Designing a nanobody against an RraB domain protein

The target is a regulator of ribonuclease activity B domain-containing protein from Pseudomonadota, possibly a single domain of it.

Target sequence: MIKNFPNDDDGDVLKGLQEKGVDLNQPRKIEYYCYAENESVAFKIAAKIEDLGYQCDVFHDENASSIDKVYSVYCAQIMVPAYDDIIRTQSELNSALSNFNTKCDGWGTLVE

Starting nanobody, numbered sequentially along the chain: EVQLVESGGGLVQAGGSLRLSCVASGIIYDFFVMAWYRQPPGNERDWVATIIFRRTYYADSVKGRFTVSRDNAKNTLYLQMNSLEPEDTATYYCWDIRSEIWGQGTLVTVSS

This is the structural model for those sequences.
């Protein structure tokens, strides 16, 4: 089914996925992202979000010394990527992240 | 698998501008943790810039002259290079931090 999405960042991701042939009515692994200022904070964020039922991974660029203290946290769950659910999930993650001086910077999914 | 293809390099006079592109496949584009590196002739590969979600970081030598951006619909990361100097001559590579994949590079030559 072809769907219309709002003209915003989240809608643009959904439009792109639909254009690539992703069936947006099926559950798939959706990853949500935030950053952390250091490794300790990154793992605390990951632990907090894993308590909500997500699978989280922590990454940083080992080759860039000037940014090696900046980490990315990917938190994934299986969900149907409906626009309203994506927006609600980001709001819920931002509430869980309120004590870490960070927020969800967006989301995505692997496309083959 | 992740594949990265750079393009947009060429010969430009000092003071000129170029925009490099890195097309990525098989990865999540909205929130890539990606970097640009460059290898001057006869020298080691140097870090240029990193994008982590919506945040960008730059080496001191390129701050204010280079800008990283992305186009989610085209699965493309860009490096806008302004006020080019002969010292910017190098092969430029994009690097996907999550998959640890390098592109094959695109040559930029800045003539005086």
């Amino acid at each position: 089914m072809i769907k219309n999405f709002p003209n915003d960042d989240d809608g643009d991701v959904l439009k792109g996925l639909q254009e690539k042939g992703v069936d947006l009515n099926q559950p798939r692994k959706i990853e949500y992202y935030c950053y952390a200022e250091n490794e300790s904070v990154a793992f605390k964020i990951a632990a907090k979000i894993e308590d909500l039922g997500y699978q989280c991974d922590v990454f940083h660029d080992e080759n860039a010394s000037s940014i090696d203290k900046v980490y990315s946290v990917y938190c994934a769950q299986i969900m149907v990527p409906a626009y309203d659910d994506i927006i609600r999930t980001q709001s819920e993650l931002n509430s869980a992240l309120s004590n870490f001086n960070t927020k969800c910077d967006g989301w995505g999914t692997l496309v083959e | 698998e992740v594949q990265l293809v750079e393009s947009g390099g060429g010969l430009v006079q000092a003071g000129g501008s170029l925009r490099l592109s890195c097309v990525a496949s098989g990865i999540i584009y909205d929130f890539f943790v990606m970097a640009w590196y460059r290898q001057p002739p006869g020298n080691e590969r140097d870090w240029v810039a990193t994008i982590i979600f919506r945040r960008t970081y730059y080496a001191d030598s390129v701050k204010g002259r280079f800008t990283v951006s992305r186009d989610n619909a085209k699965n493309t990361l860009y490096l806008q290079m302004n006020s080019l100097e002969p010292e910017d001559t190098a092969t430029y590579y994009c690097w996907d931090i999550r998959s640890e994949i390098w592109g094959q590079g695109t040559l930029v030559t800045v003539s005086s």

All structures and effects on binding here are a prediction model's informed guesses, not measurements.

By prediction, p.Tyr57Phe/p.Ile97Glu leaves the binder gripping the target more tightly, and this variant becomes the incumbent, the design to beat. In CDR3, Ile97 lay against target Asp61; Glu97 instead meets target Phe59 and hydrogen-bonds to Ser72 and Tyr74, whose hydroxyls suit a carboxylate. In CDR2, residue 57 loses steady contact with target Ile67 and Val70. The pose also shifts, giving CDR1 backbone hydrogen bonds to target Thr109 and Val111, so no single change can take the credit.

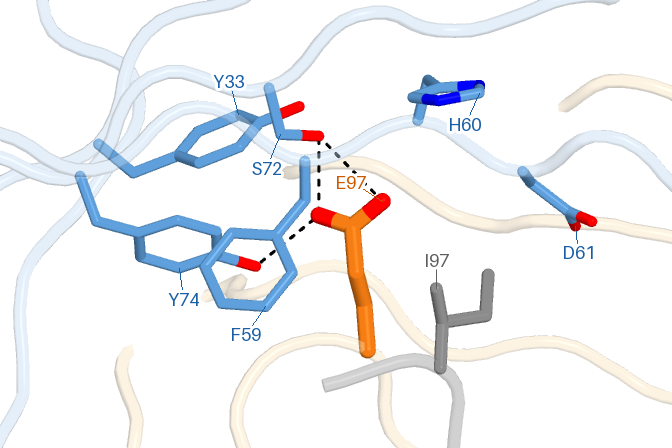
The p.Ile97Glu site with target Phe59, Asp61, Ser72 and Tyr74; in close-ups the old side chain is gray, the new one orange and the target blue. Here and below, any dashes link polar atoms that lie close in one sampled model; some don't hold up in repeat predictions, and the text doesn't count them.

In the p.Glu97Lys/p.Glu100Arg variant, the binder's predicted hold is far weaker, and the incumbent stays. Both CDR3 glutamates touched target Phe59, and Glu97 supplied the hydrogen bonds just described. With both charges reversed, the model cannot place the binder reliably, so any explanation resting on those bonds is tentative.

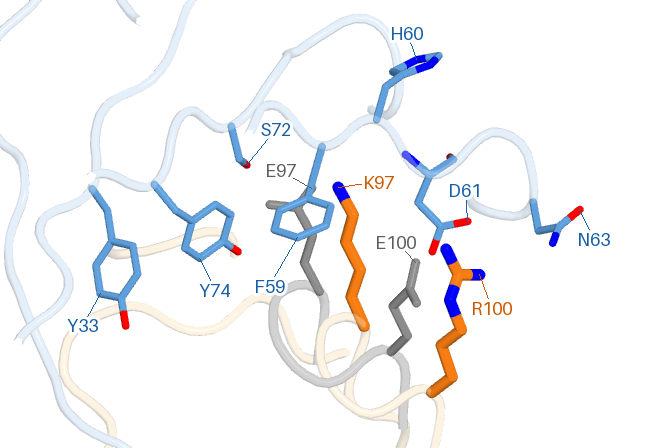
p.Glu97Lys/p.Glu100Arg with target Phe59, Ser72 and Tyr74.

Next the binder is modified through p.Gly26Ala/p.Ile27Val/p.Phe31Met, and its computed affinity falls. In CDR1, Ala26 lacks glycine's backbone bond to target Val111, Val27 moves from target Leu110 to Lys20 and Val111, and Met31 finds no lasting partner where phenylalanine had only slight contact. Binder Ile28 also loses its backbone bond to target Thr109. The loop seems to slip out of register, and the variant is dropped.

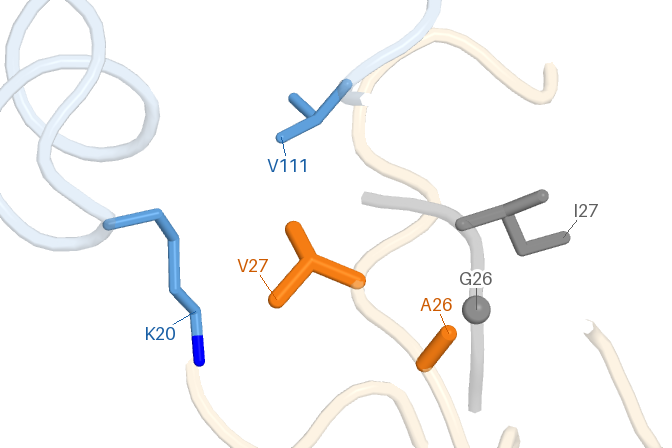
p.Ile27Val and p.Gly26Ala with target Lys20 and Val111, the old binder laid onto the new pose.

Swapped into the incumbent, p.Phe31Lys/p.Phe53Asn is predicted to impair binding severely and is discarded. Phe31 brushed target Tyr33 and Asp105, while Phe53 in CDR2 rested on Asp105. The variant yields no trustworthy complex, and these modest contacts do not explain so large a loss.

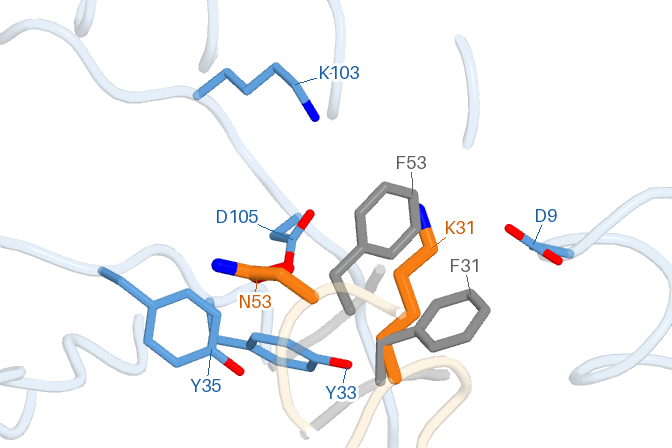
p.Phe31Lys/p.Phe53Asn with target Tyr33 and Asp105.

Scoring p.Asp30Val/p.Phe31Asn/p.Arg55Tyr predicts better binding, and all three substitutions are carried forward. Asp30 sat near the like charges of target Asp9 and Asp10. Val30 plausibly relieves that repulsion, fitting against target Asp9, Val13, Gly106 and Trp107 while keeping the backbone bond to Trp107. Asn31 adds a hydrogen bond to the backbone of target Asp105. In CDR2, Tyr55 stays against target Tyr35 but gives up arginine's salt bridge to Asp105, so the net gain may hide a cost.

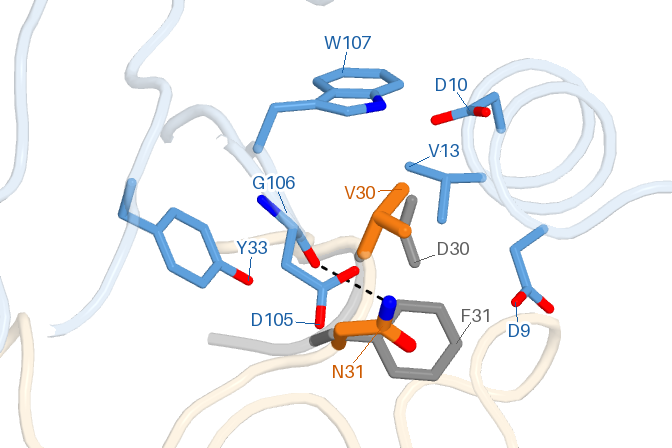
p.Asp30Val/p.Phe31Asn with target Asp9, Asp10, Val13, Asp105 and Trp107.

As far as predicted binding goes, p.Ile52Ala/p.Glu97Gly is detrimental, and the incumbent stands. In CDR2, the short Ala52 no longer reaches target Val70. Gly97 only grazes target Phe59 and has no side chain to bond with Ser72 and Tyr74. Either truncation could account for the decline.

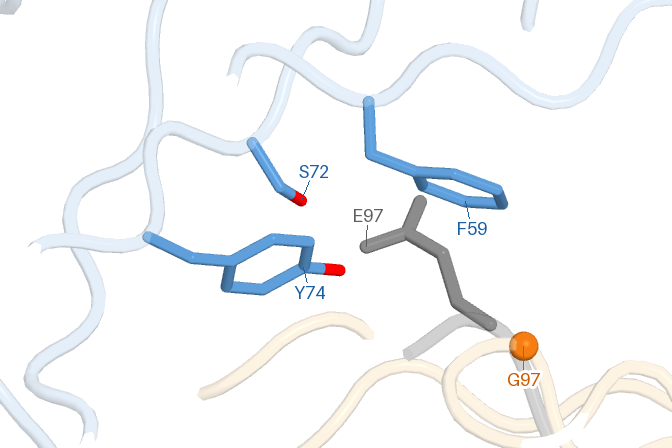
p.Glu97Gly with target Phe59, Ser72 and Tyr74.

With p.Ile28Phe/p.Phe53Gly, the binder is predicted to bind more tightly, and this becomes the incumbent. Phe28 retains isoleucine's contacts with target Leu17, Lys20 and Val111 and the backbone bond to Thr109, while trading Val13 for Gly16. A helix glycine leaves room that a flat ring can cover. Gly53 surrenders contacts with target Tyr33, Cys34, Tyr35 and Asp105, while binder Val33 now reaches target Tyr33. The ring at 53 is thus dispensable in this setting.

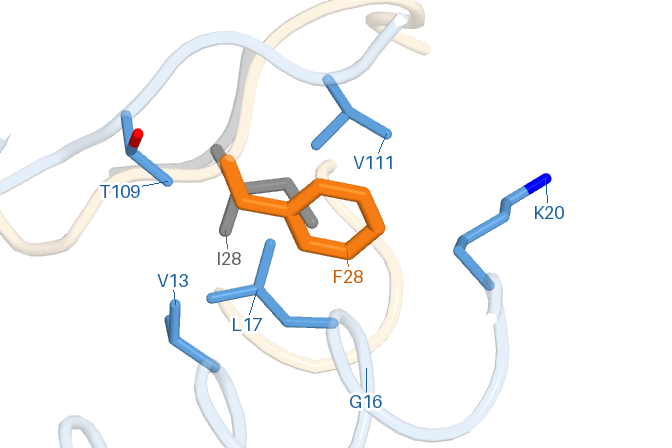
p.Ile28Phe with target Val13, Gly16, Leu17, Lys20 and Val111.

In the p.Phe28Leu/p.Thr50Val/p.Glu97Arg variant, the modelled hold is much weaker, and nothing is kept. Leu28 has the same partners as phenylalanine, and Val50 in CDR2 loosens threonine's contact with target Ile67. Arg97 still touches target Phe59 but loses the hydrogen bonds to Ser72 and Tyr74. That is the likeliest cause, though it is not tested alone.

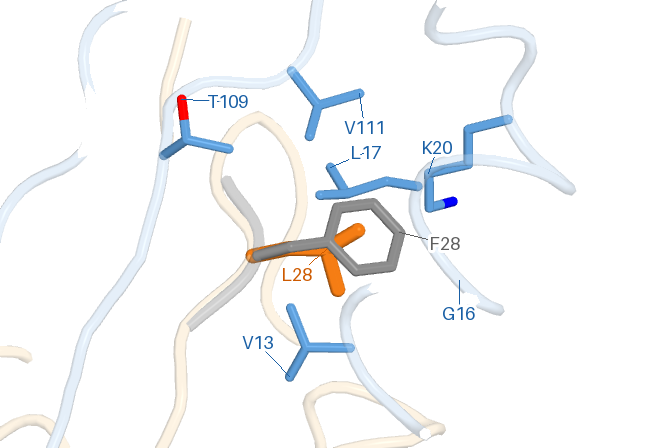
p.Phe28Leu with target Gly16, Leu17, Lys20 and Val111.

Modified through p.Phe57Tyr/p.Arg98Gln, the binder falls in predicted affinity, so the incumbent remains. Either ring at 57 lies against target Ile67. In CDR3, Arg98 formed salt bridges with target Glu31 and Asp57, whereas neutral Gln98 hydrogen-bonds to Glu31 and loses Asp57 and Phe59. Pairing with these acids appears to outweigh arginine's proximity to target Lys29.

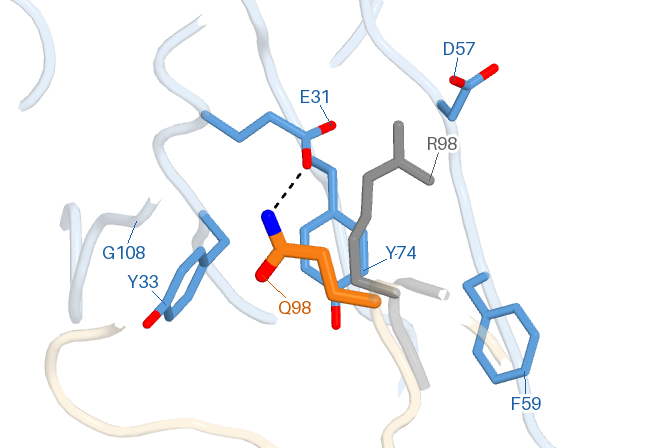
p.Arg98Gln with target Glu31, Asp57, Phe59 and Tyr74.

Introducing p.Val33Leu/p.Tyr58His into the incumbent leaves expected binding about the same. In CDR1, Val33 touched target Tyr33 and bonded through its backbone to Tyr74; the longer Leu33 merely skims these and their neighbours. In CDR2, His58 loses the backbone hydrogen bond to target Ser66. Neither bond seems essential, but without a gain the variant is set aside.

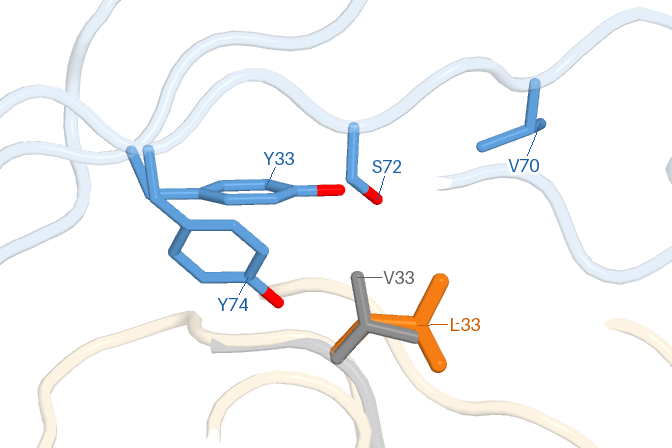
p.Val33Leu with target Tyr33, Val70, Ser72 and Tyr74.

Scoring p.Val30Ala/p.Phe32Leu predicts far poorer binding, and the pair is rejected. Ala30 keeps its backbone bond and its contact with target Asp9, but no longer nestles against Val13 and Trp107. Phe32 sat among target Glu31, Tyr33, Tyr74, Trp107 and Gly108, while Leu32 just brushes Tyr33. Shrinking two nearby CDR1 hydrophobes together presumably leaves this surface poorly filled.

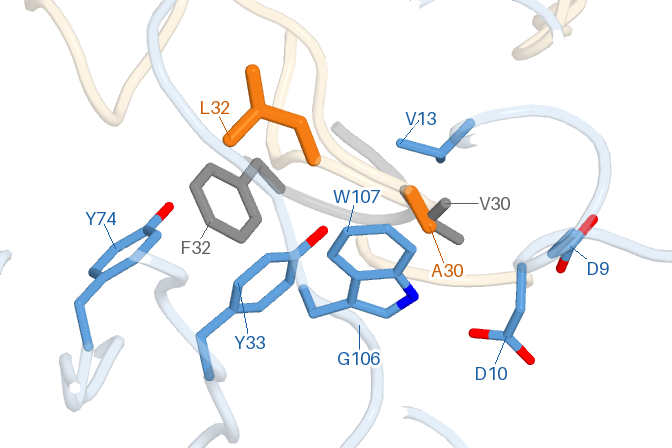
p.Val30Ala/p.Phe32Leu with target Val13, Tyr33, Tyr74 and Trp107.

For computed binding, p.Asn31Trp/p.Glu100Leu is unfavorable and goes no further. Bulky Trp31 leans on target Asp9 and forfeits asparagine's hydrogen bond to the Asp105 backbone. Leu100 touches target Phe59 as glutamate did, so the clearer loss is at 31, although the removed charge may also matter.

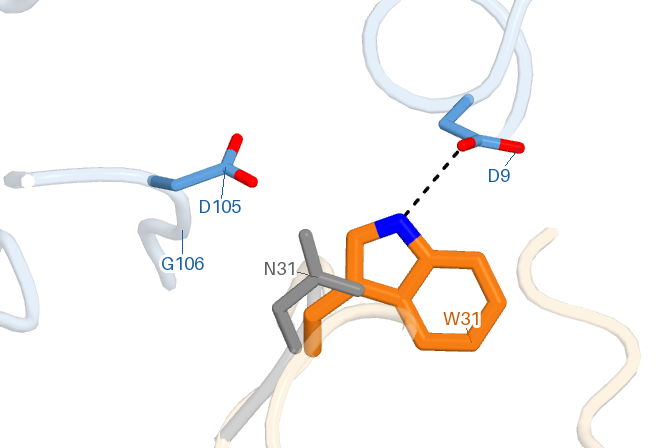
p.Asn31Trp with target Asp9 and Asp105.

As modelled, p.Val33Pro/p.Tyr55Arg leaves the binder more tightly bound, and it takes over as incumbent. Proline cannot donate a backbone hydrogen bond, and valine's bond to target Tyr74 disappears, but the ring now rests against both target Tyr33 and Tyr74. Tyr55 had drifted out of steady contact; the restored Arg55 lies along target Tyr35 and hydrogen-bonds to it. Both changes could contribute.

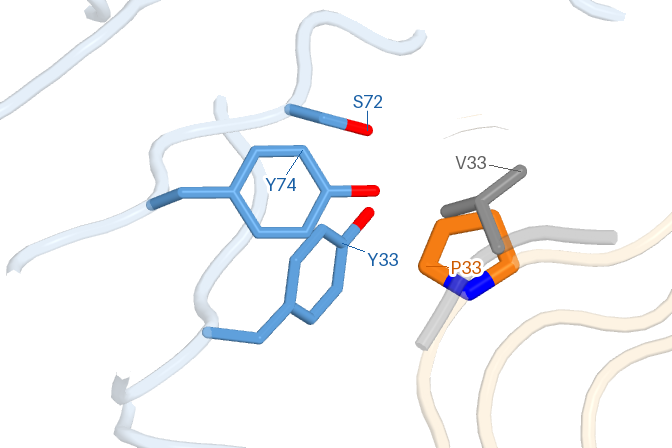
p.Val33Pro with target Tyr33, Ser72 and Tyr74.

In the p.Pro33Phe/p.Glu97Leu variant, the predicted hold is far weaker, and the incumbent stays. Phe33 leaves the target tyrosines for Ser72, and neighbouring binder Phe32 loses target Glu31, Trp107 and Gly108. Leu97 touches target Phe59 and His60 but cannot hydrogen-bond to Ser72 or Tyr74. Every variant that replaces Glu97 has fared worse, though always with other substitutions present.

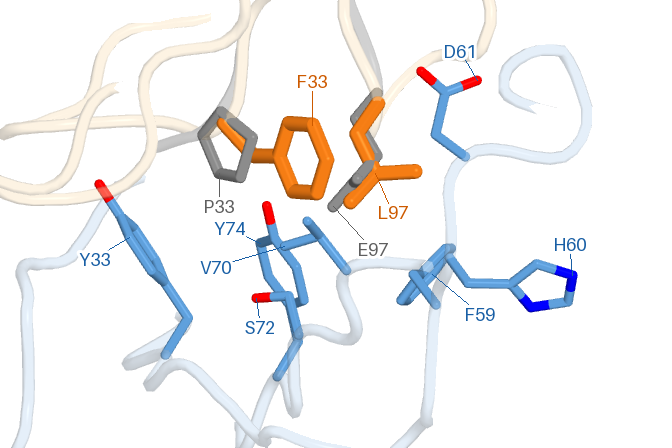
p.Glu97Leu/p.Pro33Phe with target Tyr33, Phe59, His60, Ser72 and Tyr74.

When the binder is modified through p.Phe32Met/p.Arg98Trp, its modelled affinity drops, and neither substitution is kept. Met32 preserves phenylalanine's partners except target Gly108. Trp98 hydrogen-bonds to target Glu31 and spreads onto Gly108, Thr109 and Leu110, but the salt bridges to Glu31 and Asp57 are gone. As with glutamine, a neutral side chain seems a poor replacement for that charge pairing.

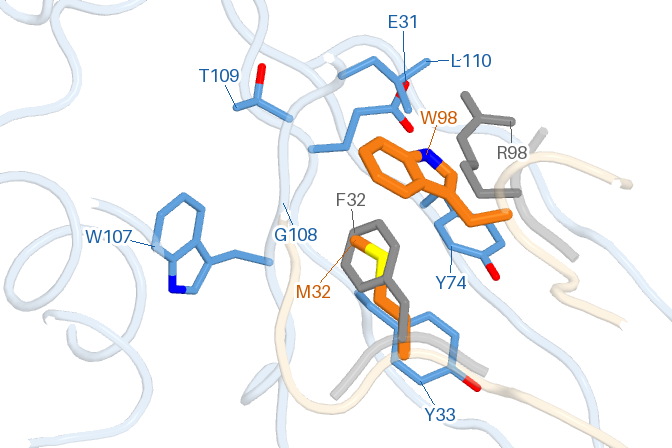
p.Phe32Met/p.Arg98Trp with target Glu31, Tyr74, Gly108 and Leu110.

Placed in the incumbent, p.Gly26Leu/p.Tyr29Val/p.Phe32Tyr is expected to impair binding and is dropped. Leu26 retains the backbone bond to target Val111, and Val29 settles on target Gly108 where tyrosine made only glancing contacts. Tyr32 even adds hydrogen bonds to the backbone of target Glu31 and Gly108. Binder Pro33 and Tyr58 lose their links to target Tyr74 and Ser66, but the contacts offer no clear explanation.

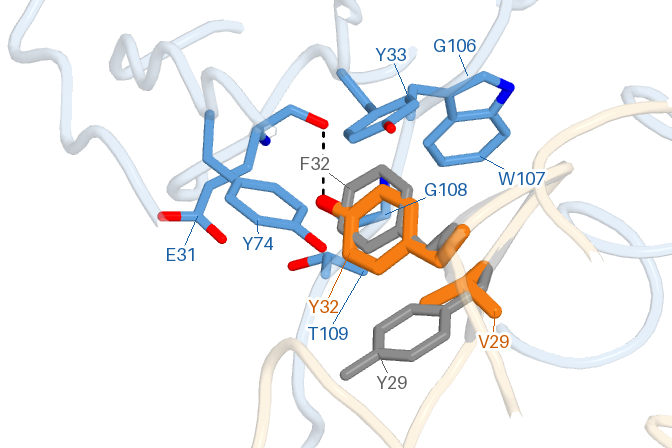
p.Phe32Tyr and p.Tyr29Val with target Glu31, Tyr33, Trp107 and Gly108.

Scoring p.Phe32Leu/p.Pro33Leu predicts much poorer binding, so the incumbent holds. Leu32 retains only target Tyr74, and Leu33 moves from target Tyr33 and Tyr74 to Tyr35. Binder Ile52 and Arg55 lose their packing against target Tyr33 and Tyr35. Since leucine at 33 was tolerated earlier beside Phe32, the combination may be what unsettles the loops.

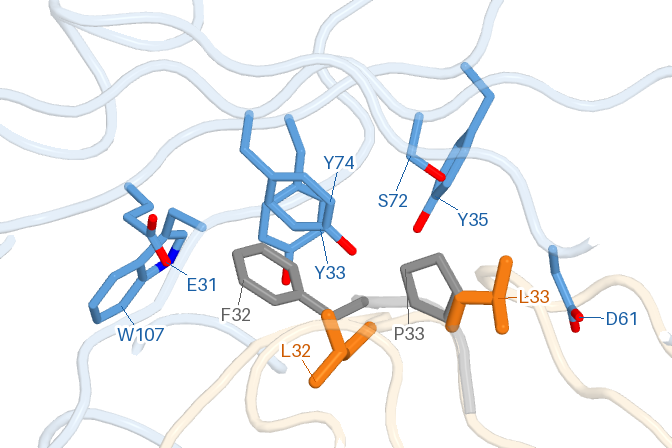
p.Phe32Leu/p.Pro33Leu with target Tyr33, Tyr35, Tyr74 and Trp107.

As far as predicted binding goes, p.Arg55Lys/p.Tyr58Ser is roughly neutral and is not adopted. Lys55 keeps the hydrogen bond to target Tyr35 without arginine's close packing, so either long basic residue appears to serve. Ser58 loses the backbone bond to target Ser66, which again looks expendable.

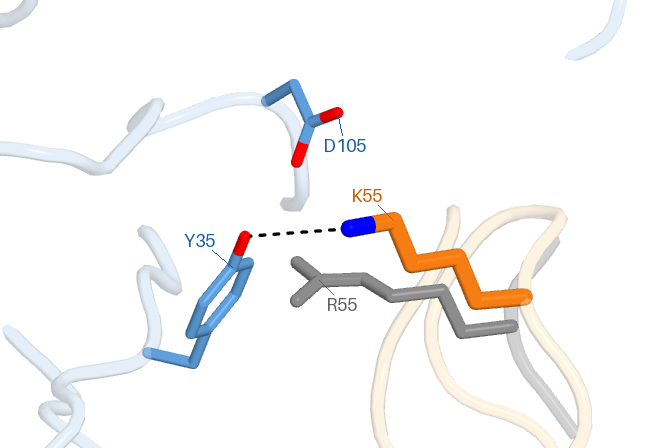
p.Arg55Lys with target Tyr35 and Asp105.

By prediction, p.Phe32Leu/p.Thr50Met leaves the binder attached about as tightly, and the incumbent is retained. Leu32 only grazes target Tyr33 and Tyr74, and Met50 exchanges target Ile67 for a faint contact with Val70. The bond from binder Gly26 to target Val111 also goes. However, binder Tyr29 now touches target Glu31 and Tyr33 and hydrogen-bonds to Glu31, perhaps compensating. Leucine at 32 therefore cannot by itself explain the earlier large losses.

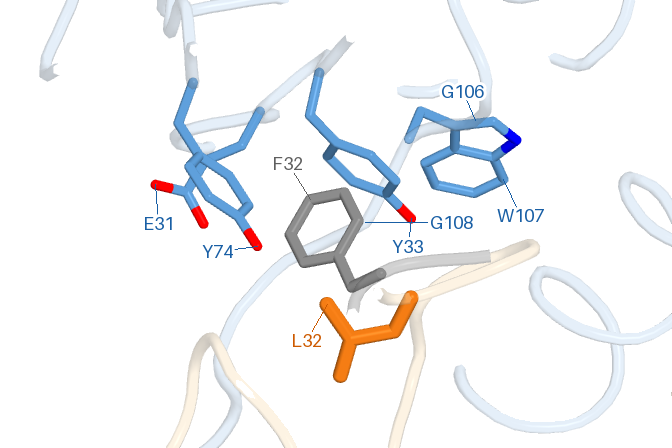
p.Phe32Leu with target Glu31, Tyr33, Tyr74 and Trp107.

The best design overall comes from the p.Val33Pro/p.Tyr55Arg step. It is predicted to bind far better than the start, with a confidently modelled interface, and carries p.Ile28Phe/p.Asp30Val/p.Phe31Asn/p.Val33Pro/p.Phe53Gly/p.Tyr57Phe/p.Ile97Glu.

Final sequence: EVQLVESGGGLVQAGGSLRLSCVASGIFYVNFPMAWYRQPPGNERDWVATIIGRRTFYADSVKGRFTVSRDNAKNTLYLQMNSLEPEDTATYYCWDERSEIWGQGTLVTVSS

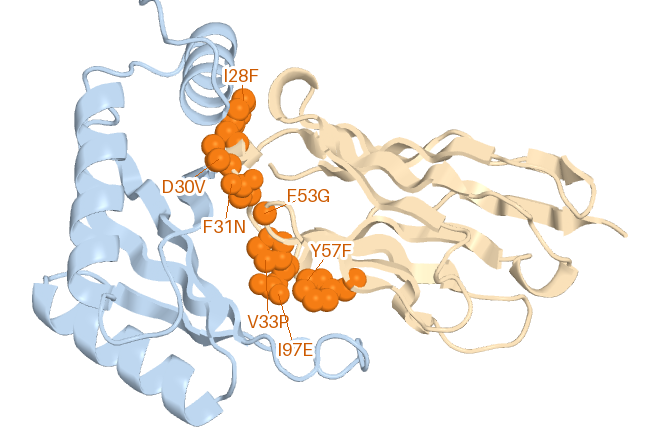
The whole final complex, target pale blue and binder pale orange, with side chains that differ from the start as orange spheres.

The predictions favor a CDR1 whose backbone pairs with target Trp107, Thr109 and Val111. Along it, they favor an aromatic ring at 28 over target Gly16 and Leu17, valine at 30 against Val13 and Trp107, and a small hydrogen-bonding residue at 31 for the Asp105 backbone. Phenylalanine at 32 and a compact proline at 33 suit target Tyr33 and Tyr74. In CDR3, they favor glutamate at 97 for target Ser72 and Tyr74, and arginine at 98 for Glu31 and Asp57. In CDR2, a long basic residue at 55 suits target Tyr35, while 53 needs no ring and 58 is permissive.

The predictions argue against an acid at 30, a bulky ring at 31 or 33, replacing Glu97, neutralizing Arg98, or changing Phe32 together with Val30 or Pro33. Because every step combines substitutions, each of these preferences remains an inference.